Nanobody mutations against the doublecortin domain of retinitis pigmentosa 1-like 1 protein

The target was the doublecortin domain of mouse retinitis pigmentosa 1-like 1 protein: RRLTLVKNGDPRRQQTVVLSHKNTRSLAAFLGKASELLRFPVKQVYTTRGKKVDSLQTLLDGPSVLVCAGNEAFRCLEME

The starting nanobody, numbered sequentially along its chain, was: EVQLVESGGGLVQPGGSLRLSCAASGFTVSTSSMGWFRQAPGQEREFVAAIYRINGITDYSDSAEGRFTISRDNAKNTVYLQMNSLKPEDTGVYFCARGIWRDDDLYADVWGQGTQVTVSS

Here is the predicted structure of the unmutated complex.
């Protein structure tokens, strides 16, 4: 499945990643991949509504747009 | 030339501890994703632990979580695996690896020769 990763606080910085059970072994591995794609240290991911994603299963079955953050607090995406 | 040299393996009793070392040359460990894998005779090589280069997050297999700790020493350009509470099931050859990202996954592109760990009563 295809996910859109958006940098927390900077929605213009985004990347697309394909996620499957075969290509990602853990949430930690996903955070490492997100860090590579967005070129900053991603340590947490959230839904666009600010709910923390804390499992690989939620990534596989959940929303297709994720907000990627380091250690800072979640910031809502710019309103459409 | 890029090389990884593992050391620190040996024979240890169940419940014991070992610290494996992986000395790197030809590249900087602090800017690389690094991992440890192990292989018992007749088994496929399995993931044990990783430390990711950009975010510094560590990752562990289910069997390693809570018992093993991956770390690095930038001054010595060395990656470590501290193994505590060792069990006979941990017996195998332990390999250090450097990871690269291809498309959407992490692949090991450099392997060491391995160091034997034997946990025996």
């Amino acid at each position: 499945r295809r996910l859109t990763l958006v940098k927390n606080g900077d929605p213009r910085r985004q990347q697309t990643v394909v996620l499957s059970h075969k290509n990602t072994r853990s949430l930690a591995a996903f955070l490492g991949k997100a860090s590579e794609l967005l070129r900053f240290p991603v340590k947490q991911v959230y839904t666009t509504r600010g709910k923390k994603v804390d499992s690989l299963q939620t990534l596989l079955d959940g929303p297709s747009v994720l907000v990627c953050a380091g250690n800072e607090a979640f910031r809502c995406l710019e309103m459409e | 030339e890029v090389q990884l040299v593992e050391s620190g393996g040996g024979l240890v009793q169940p419940g014991g501890s070992l610290r494996l070392s992986c000395a790197a040359s030809g590249f900087t460990v602090s800017t690389s994703s690094m991992g440890w894998f192990r292989q018992a005779p007749g088994q496929e090589r399995e993931f044990v632990a990783a430390i990711y280069r950009i975010n510094g997050i560590t990752d562990y297999s289910d069997s390693a979580e809570g018992r093993f700790t991956i770390s690095r020493d930038n001054a010595k350009n060395t990656v470590y695996l501290q193994m505590n509470s060792l069990k006979p099931e941990d017996t195998g050859v332990y390999f250090c690896a450097r990871g690269i990202w291809r498309d959407d996954d992490l692949y090991a592109d450099v392997w060491g020769q391995g160091t034997q760990v034997t946990v025996s009563s």

All structures and binding effects described here were computed, and none were measured.

The first candidate was Y52R+D59Y, in the nanobody's CDR2. Tyr52 had hydrogen-bonded to target Arg25 and lain against Ala28, Ala29 and Gly32, while Asp59 had formed a salt bridge with target Arg25, hydrogen-bonded to Ser26 and touched Ala28. Predicted binding was far weaker, and the starting design remained the running best. No reliable pose emerged, but losing both a ring against the helix and a charge pair was a plausible cause.

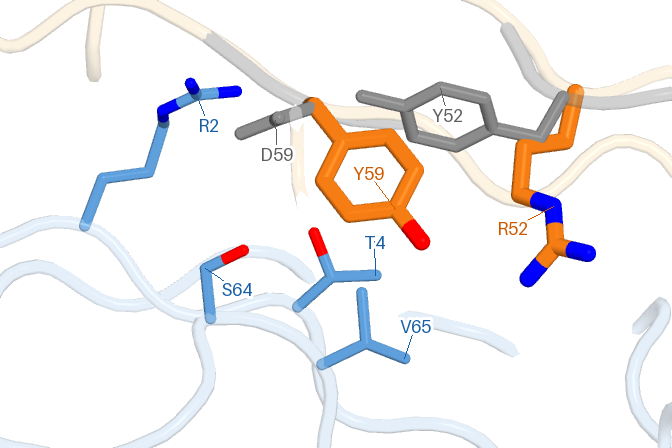
Y52R+D59Y near target Arg2, Thr4, Ser64 and Val65, with the old binder laid onto the new pose, old side chains gray, new ones orange and target residues blue. Throughout, dashed lines are the polar contacts of just the one model drawn; some don't hold up in repeat predictions, and the text doesn't count them.

Next came N55M+W101H. Asn55 had hydrogen-bonded to target Ser35 and the backbone of Leu31 and Val42. Trp101, in CDR3, had covered target Gly32, Lys33 and Glu36, hydrogen-bonding to the last. The calculation strongly disfavored the pair and could not place the binder with confidence. Methionine cannot reproduce an amide's hydrogen bonds, and histidine offers less surface than tryptophan, so either might have been responsible.

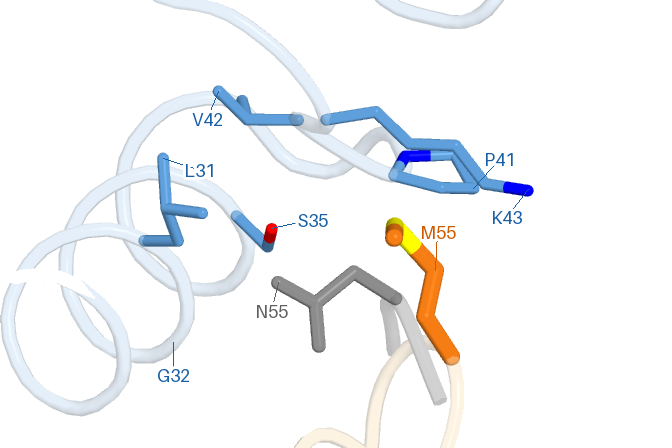
N55M beside target Leu31, Ser35, Pro41 and Val42.

Y52Q+I54T replaced the binder's Tyr52 again, along with Ile54, which had rested against target Ser35, Glu36, Phe40 and Pro41. Predicted binding was greatly reduced. The pose was too uncertain to read, though two smaller, polar side chains would probably have covered this surface less well.

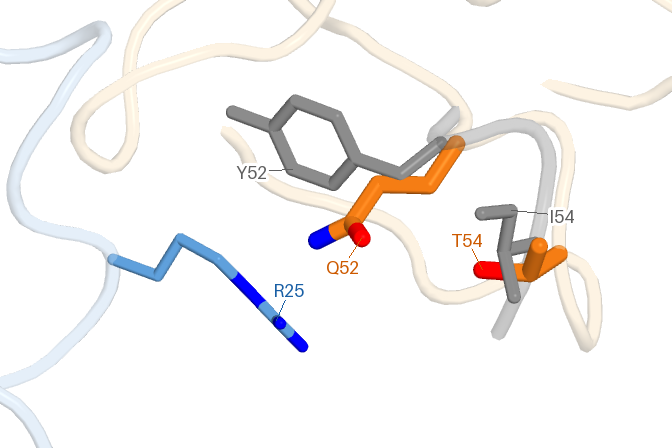
Y52Q+I54T near target Arg25, with the old binder superimposed on the new pose.

I54H+W101Y changed two binder residues that had both touched target Glu36. Predicted binding was essentially unchanged, and neither mutation was kept. His54 hydrogen-bonded to target Glu36 but left Phe40 and Pro41, and Tyr101 touched only Glu36. Binder Asp105 gained a salt bridge to target Lys33, perhaps offsetting polar contacts lost by binder Asn55 and Asp59.

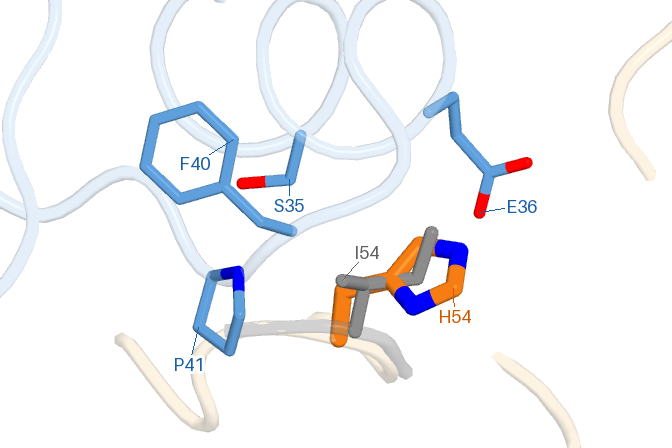
I54H with target Ser35, Glu36, Phe40 and Pro41.

In I57L+W101F, the binder's Trp101 was exchanged together with Ile57, which had contacted target Ala28, Leu31 and Lys43. The calculation had no real preference, so the starting design stayed. Leu57 lost target Ala28, while Phe101 retained the tryptophan's packing without its hydrogen bond, suggesting that the ring mattered more. Binder Asp104 and Asp105 also gained salt bridges, which might have masked a cost.

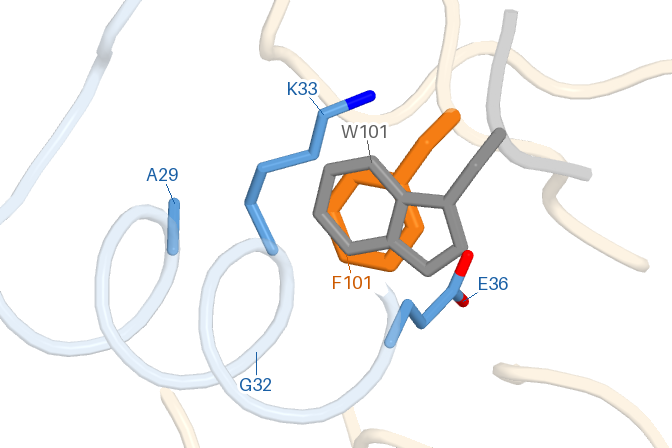
W101F against target Ala29, Gly32, Lys33 and Glu36.

I54V+D105H shortened the isoleucine beside target Phe40 and Pro41 and replaced a CDR3 aspartate that had only grazed target Asn23. The pair was predicted to diminish binding. Without a dependable pose, the contacts could not explain why.

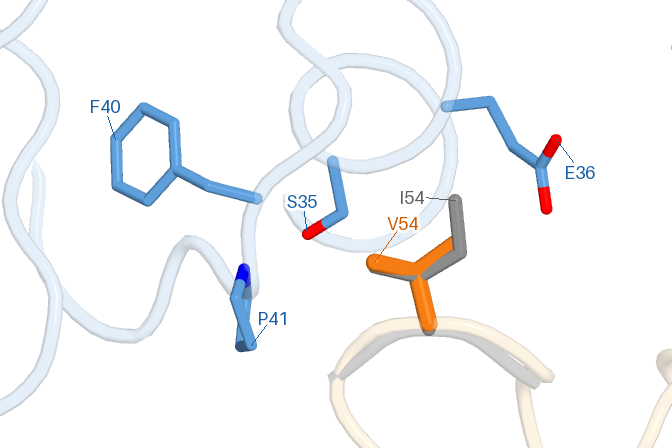
I54V with target Ser35, Glu36, Phe40 and Pro41.

R102V+D104W lay wholly in CDR3. Arg102 had made no consistent contact, and Asp104 had hydrogen-bonded through its backbone to target Lys33. Predicted binding was slightly improved, and this became the running best. Trp104 spread across target Val17, Leu19, Asn23, Thr24, Phe30, Lys33 and Leu37, with hydrogen bonds to the backbone of Val18 and Asn23. Val102 stayed off the target, and binder Asp105 gained a salt bridge to target Arg25. An indole covering a largely hydrophobic patch seemed the likeliest explanation, although the mutations were not separated.

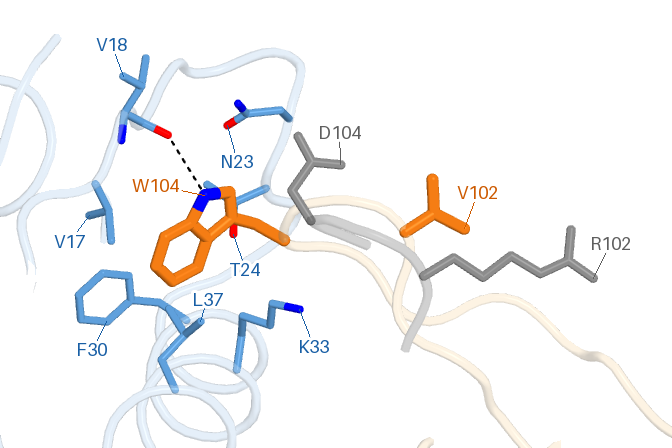
R102V+D104W near target Val17, Val18, Asn23, Phe30, Lys33 and Leu37, with the old binder laid onto the new pose.

I54L+W104E put an acid in place of that tryptophan and altered the binder's contact with target Phe40 and Pro41. Predicted binding stayed about level, and the running best was retained. Leu54 reached only target Ser35 and Glu36. Glu104 touched target Val17, Val18 and Lys33 and hydrogen-bonded to Asn23, Lys33 and the Val18 backbone, so polar contacts could apparently stand in for some hydrophobic burial.

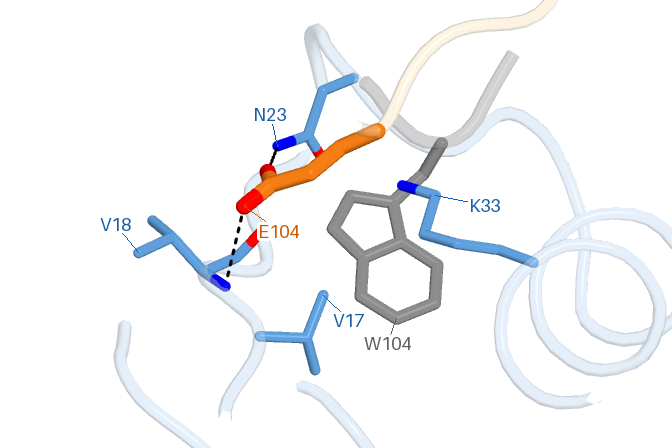
W104E near target Val17, Val18, Asn23 and Lys33, with the old binder superimposed on the new pose.

With Y52H+D59V, the binder exchanged the tyrosine lying on target Ala28, Ala29 and Gly32 and the aspartate bonded to target Ser26. This was expected to reduce affinity sharply, and no trustworthy pose was found. Valine cannot accept the serine's hydrogen bond, and histidine may have suited the small helix residues poorly, but their separate costs were unknown.

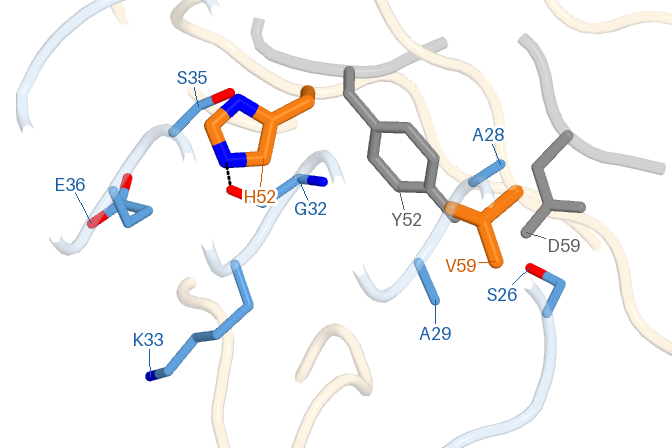
Y52H+D59V with target Ser26, Ala28, Ala29 and Gly32.

S33N+G99L changed binder Ser33 in CDR1 and Gly99 in CDR3, neither of which had steadily touched the target. Predicted binding was stronger, and both mutations were carried forward. Asn33 only brushed target Glu36, and Leu99 made no lasting contact. The backbone of binder Asp103 gained a hydrogen bond to target Lys33, while Trp104 and Asp105 lost some contact. These shifts did not explain the gain; replacing a flexible glycine may have steadied the loop.

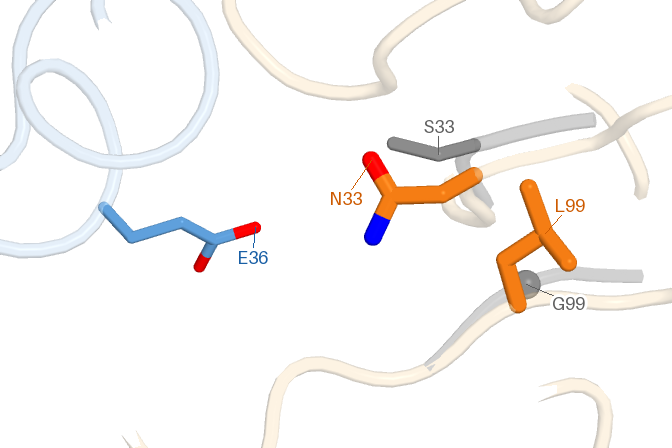
S33N+G99L with target Glu36.

I57A+W101F trimmed the isoleucine touching target Ala28, Leu31 and Lys43, and the tryptophan that by then covered target Ala29, Gly32, Lys33 and Glu36. Expected affinity hardly moved, and the pair was not adopted. Phe101 preserved the packing, whereas Ala57 scarcely reached target Ala28, suggesting that bulk at binder position 57 was dispensable.

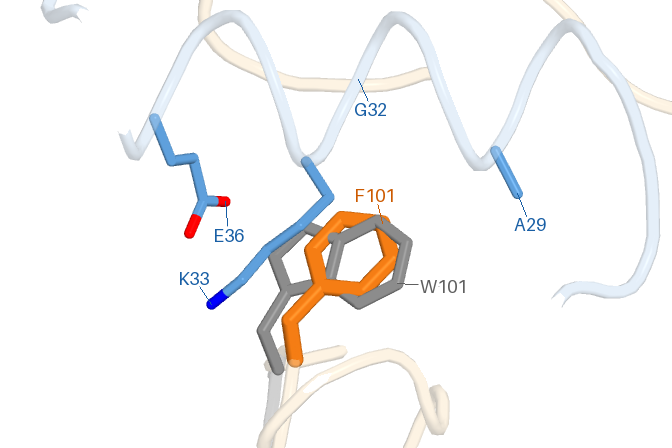
W101F beside target Ala29, Gly32, Lys33 and Glu36.

T58E+W101F combined the same ring exchange with a mutation at CDR2 Thr58, which had made only glancing contact with target Ala28. The calculation slightly favored this candidate, making it the running best. Glu58 remained peripheral, Phe101 covered the same helix residues, and binder Asn33 gained a hydrogen bond to target Glu36. That bond had also appeared in the previous candidate, but here binder Asn55 and Asp59 kept all their polar contacts, which may have made the difference.

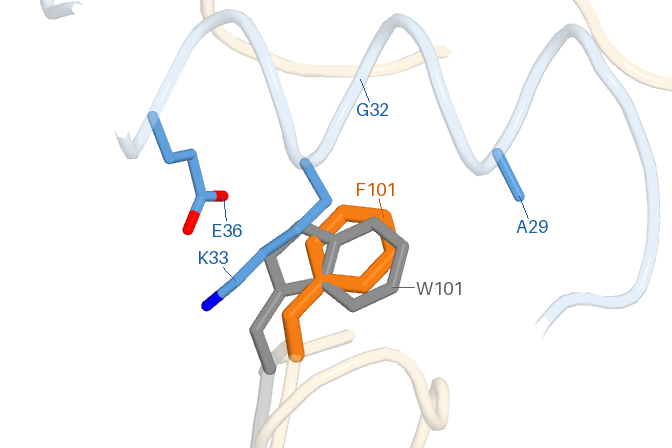
W101F and the neighboring target residues Ala29, Gly32, Lys33 and Glu36.

S32Y+I57A enlarged a CDR1 serine with no regular target contact and again removed the side chain resting on target Ala28, Leu31 and Lys43. Predicted binding was about the same, so the running best stood. Tyr32 found no steady partner and Ala57 only skimmed target Ala28, further evidence that the isoleucine's packing contributed little.

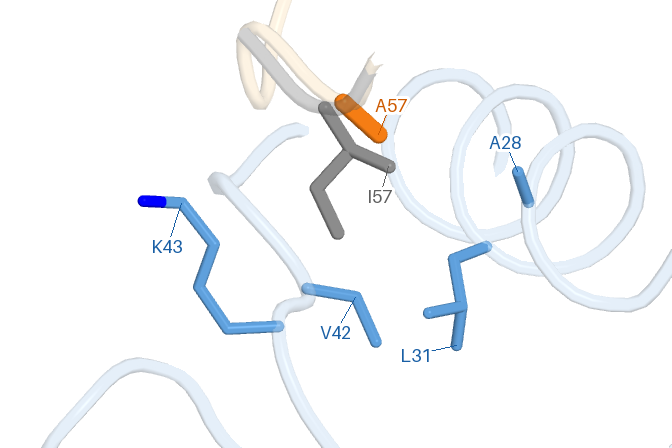
I57A with target Ala28, Leu31, Val42 and Lys43.

I54L+W104G swapped the isoleucine next to target Phe40 and Pro41 and removed the indole from the patch around target Val17, Leu19, Phe30 and Leu37. Predicted binding was slightly weaker. Leu54 again touched only target Ser35 and Glu36, and Gly104 made just a backbone hydrogen bond to target Lys33. Since I54L had been tolerated alongside Glu104, the missing side chain was the likelier cause, although the penalty was small for so much lost contact.

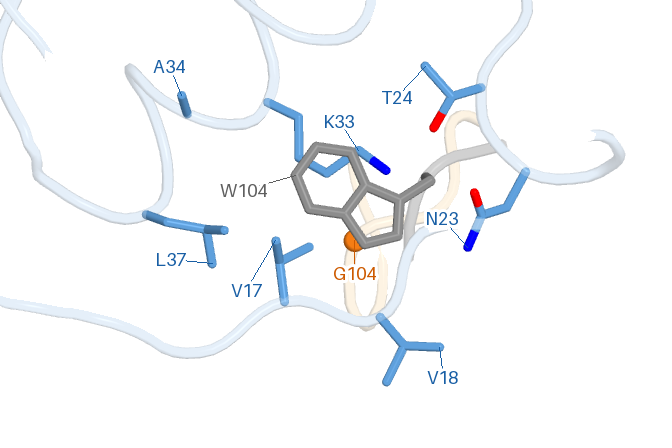
W104G with target Val17, Val18, Asn23, Lys33 and Leu37.

I57D+W104D introduced acids where Ile57 had met target Ala28, Leu31 and Lys43 and where Trp104 had covered the hydrophobic patch. This candidate was disfavored by the calculation. Asp57 formed a salt bridge with target Lys43, and Asp104 touched target Val17 and Lys33 and kept the bond to the Val18 backbone. These contacts probably did not repay the lost nonpolar packing and the cost of drawing two carboxylates out of water.

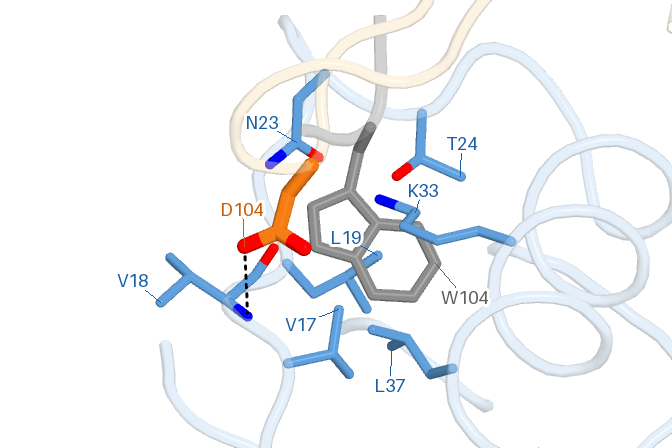
W104D with target Val17, Val18, Leu19, Lys33 and Leu37.

F101W+D103R restored tryptophan over the target helix and reversed the charge of binder Asp103, whose backbone had bonded to target Lys33. The mutations were expected to reduce affinity. Arg103 kept that bond, but Trp101 missed target Gly32, and target Glu36 lost its hydrogen bond from binder Asn33 and its packing with binder Arg53. A positive charge near the target lysine may have added to the cost.

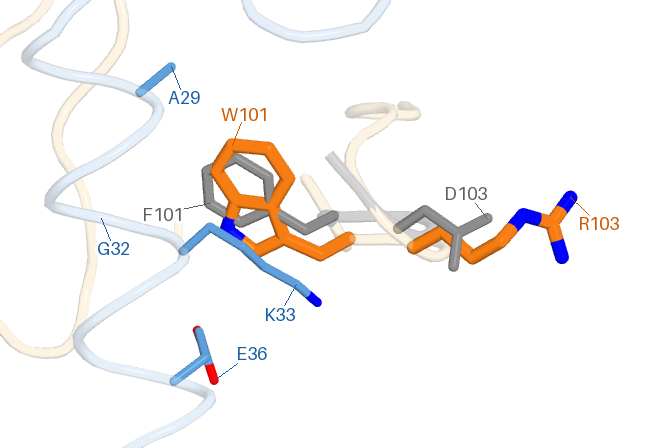
F101W+D103R with target Ala29, Gly32, Lys33 and Glu36.

D59V+F101H replaced the aspartate that engaged target Arg25 and Ser26 and the phenyl ring on target Ala29, Gly32, Lys33 and Glu36. Predicted binding was much weaker, with no convincing pose. Each of the new residues had already appeared in a strongly disfavored pair, so the lost charge and the more polar ring were both suspects.

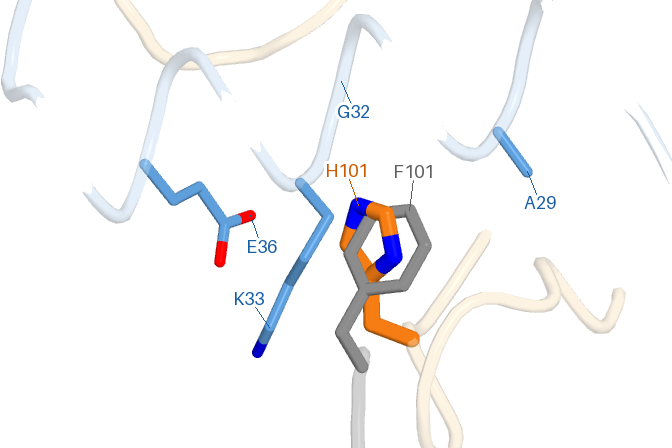
F101H beside target Ala29, Gly32, Lys33 and Glu36.

F101W+W104V enlarged the binder's ring on that helix and shrank the residue on the adjoining hydrophobic patch. Predicted binding was reduced. Trp101 reached the same partners as phenylalanine, but Val104 touched only target Asn23, and binder Asn33 again lost its bond to target Glu36. Valine was probably too short to span the patch, though the larger ring may also have contributed.

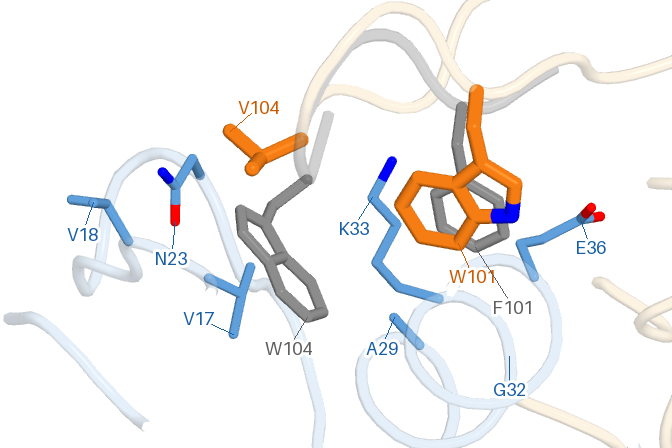
F101W+W104V with target Val17, Asn23, Ala29, Gly32, Lys33 and Glu36.

F101T+L106Y took the ring off target Ala29, Gly32, Lys33 and Glu36 and added one at CDR3 Leu106, which had lacked stable contacts. The combination was predicted to diminish binding. Thr101 touched only target Glu36, while Tyr106 lay against target Ala29 and Lys33 and hydrogen-bonded to the backbone of Gly32 and Lys33. The tyrosine seemed an incomplete substitute, perhaps because binder Asp103 and Trp104 lost their earlier hydrogen bonds as the loop adjusted.

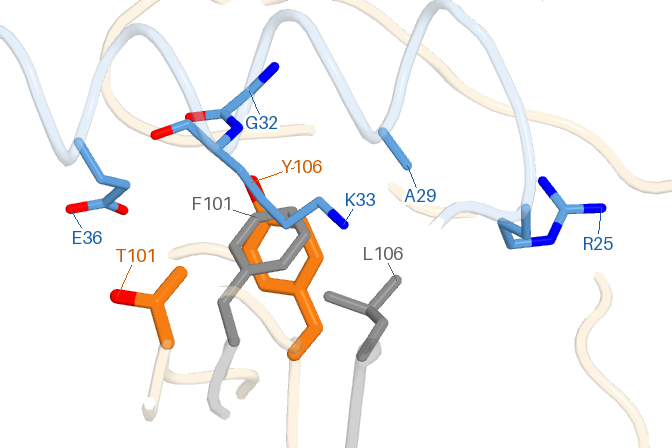
F101T+L106Y with target Arg25, Ala29, Gly32, Lys33 and Glu36.

The best design overall carried S33N+T58E+G99L+W101F+R102V+D104W. Its predicted binding was far stronger than that of the starting nanobody, and its interface was modelled with moderate confidence.

Its sequence was: EVQLVESGGGLVQPGGSLRLSCAASGFTVSTSNMGWFRQAPGQEREFVAAIYRINGIEDYSDSAEGRFTISRDNAKNTVYLQMNSLKPEDTGVYFCARLIFVDWDLYADVWGQGTQVTVSS

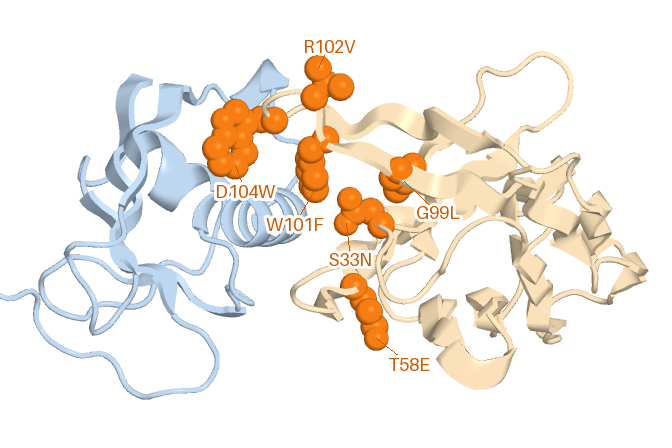
The final complex, with the target pale blue, the binder pale orange and side chains that differ from the start shown as orange spheres.

The predictions favored a binder that held the target helix from Ala28 to Leu37 with both CDR2 and CDR3. In CDR2, that meant Tyr52 lying on target Ala28, Ala29 and Gly32, Asp59 pairing with target Arg25 and Ser26, and Asn55 bonding to target Ser35 and the nearby backbone. Every candidate that altered one of these was strongly disfavored, although always with a second mutation present. Binder Phe47 against target Arg25 and binder Arg53 paired with target Glu36 were never varied. Binder position 54 tolerated leucine or histidine in some pairings, and position 57 accepted leucine or alanine.

In CDR3, the calculation favored an aromatic residue with a six-membered ring at position 101, with phenylalanine perhaps slightly ahead. At position 104 it favored a side chain long enough to reach across the patch by target Val17, either tryptophan for packing or, about equally, glutamate for hydrogen bonds. Binder Asn33 and Leu99 were favored together despite little direct contact. Beyond preserving the CDR2 anchors, the paired mutations argued for avoiding histidine or threonine at binder position 101, short side chains at 104, valine or threonine at 54, aspartate at 57 and arginine at 103.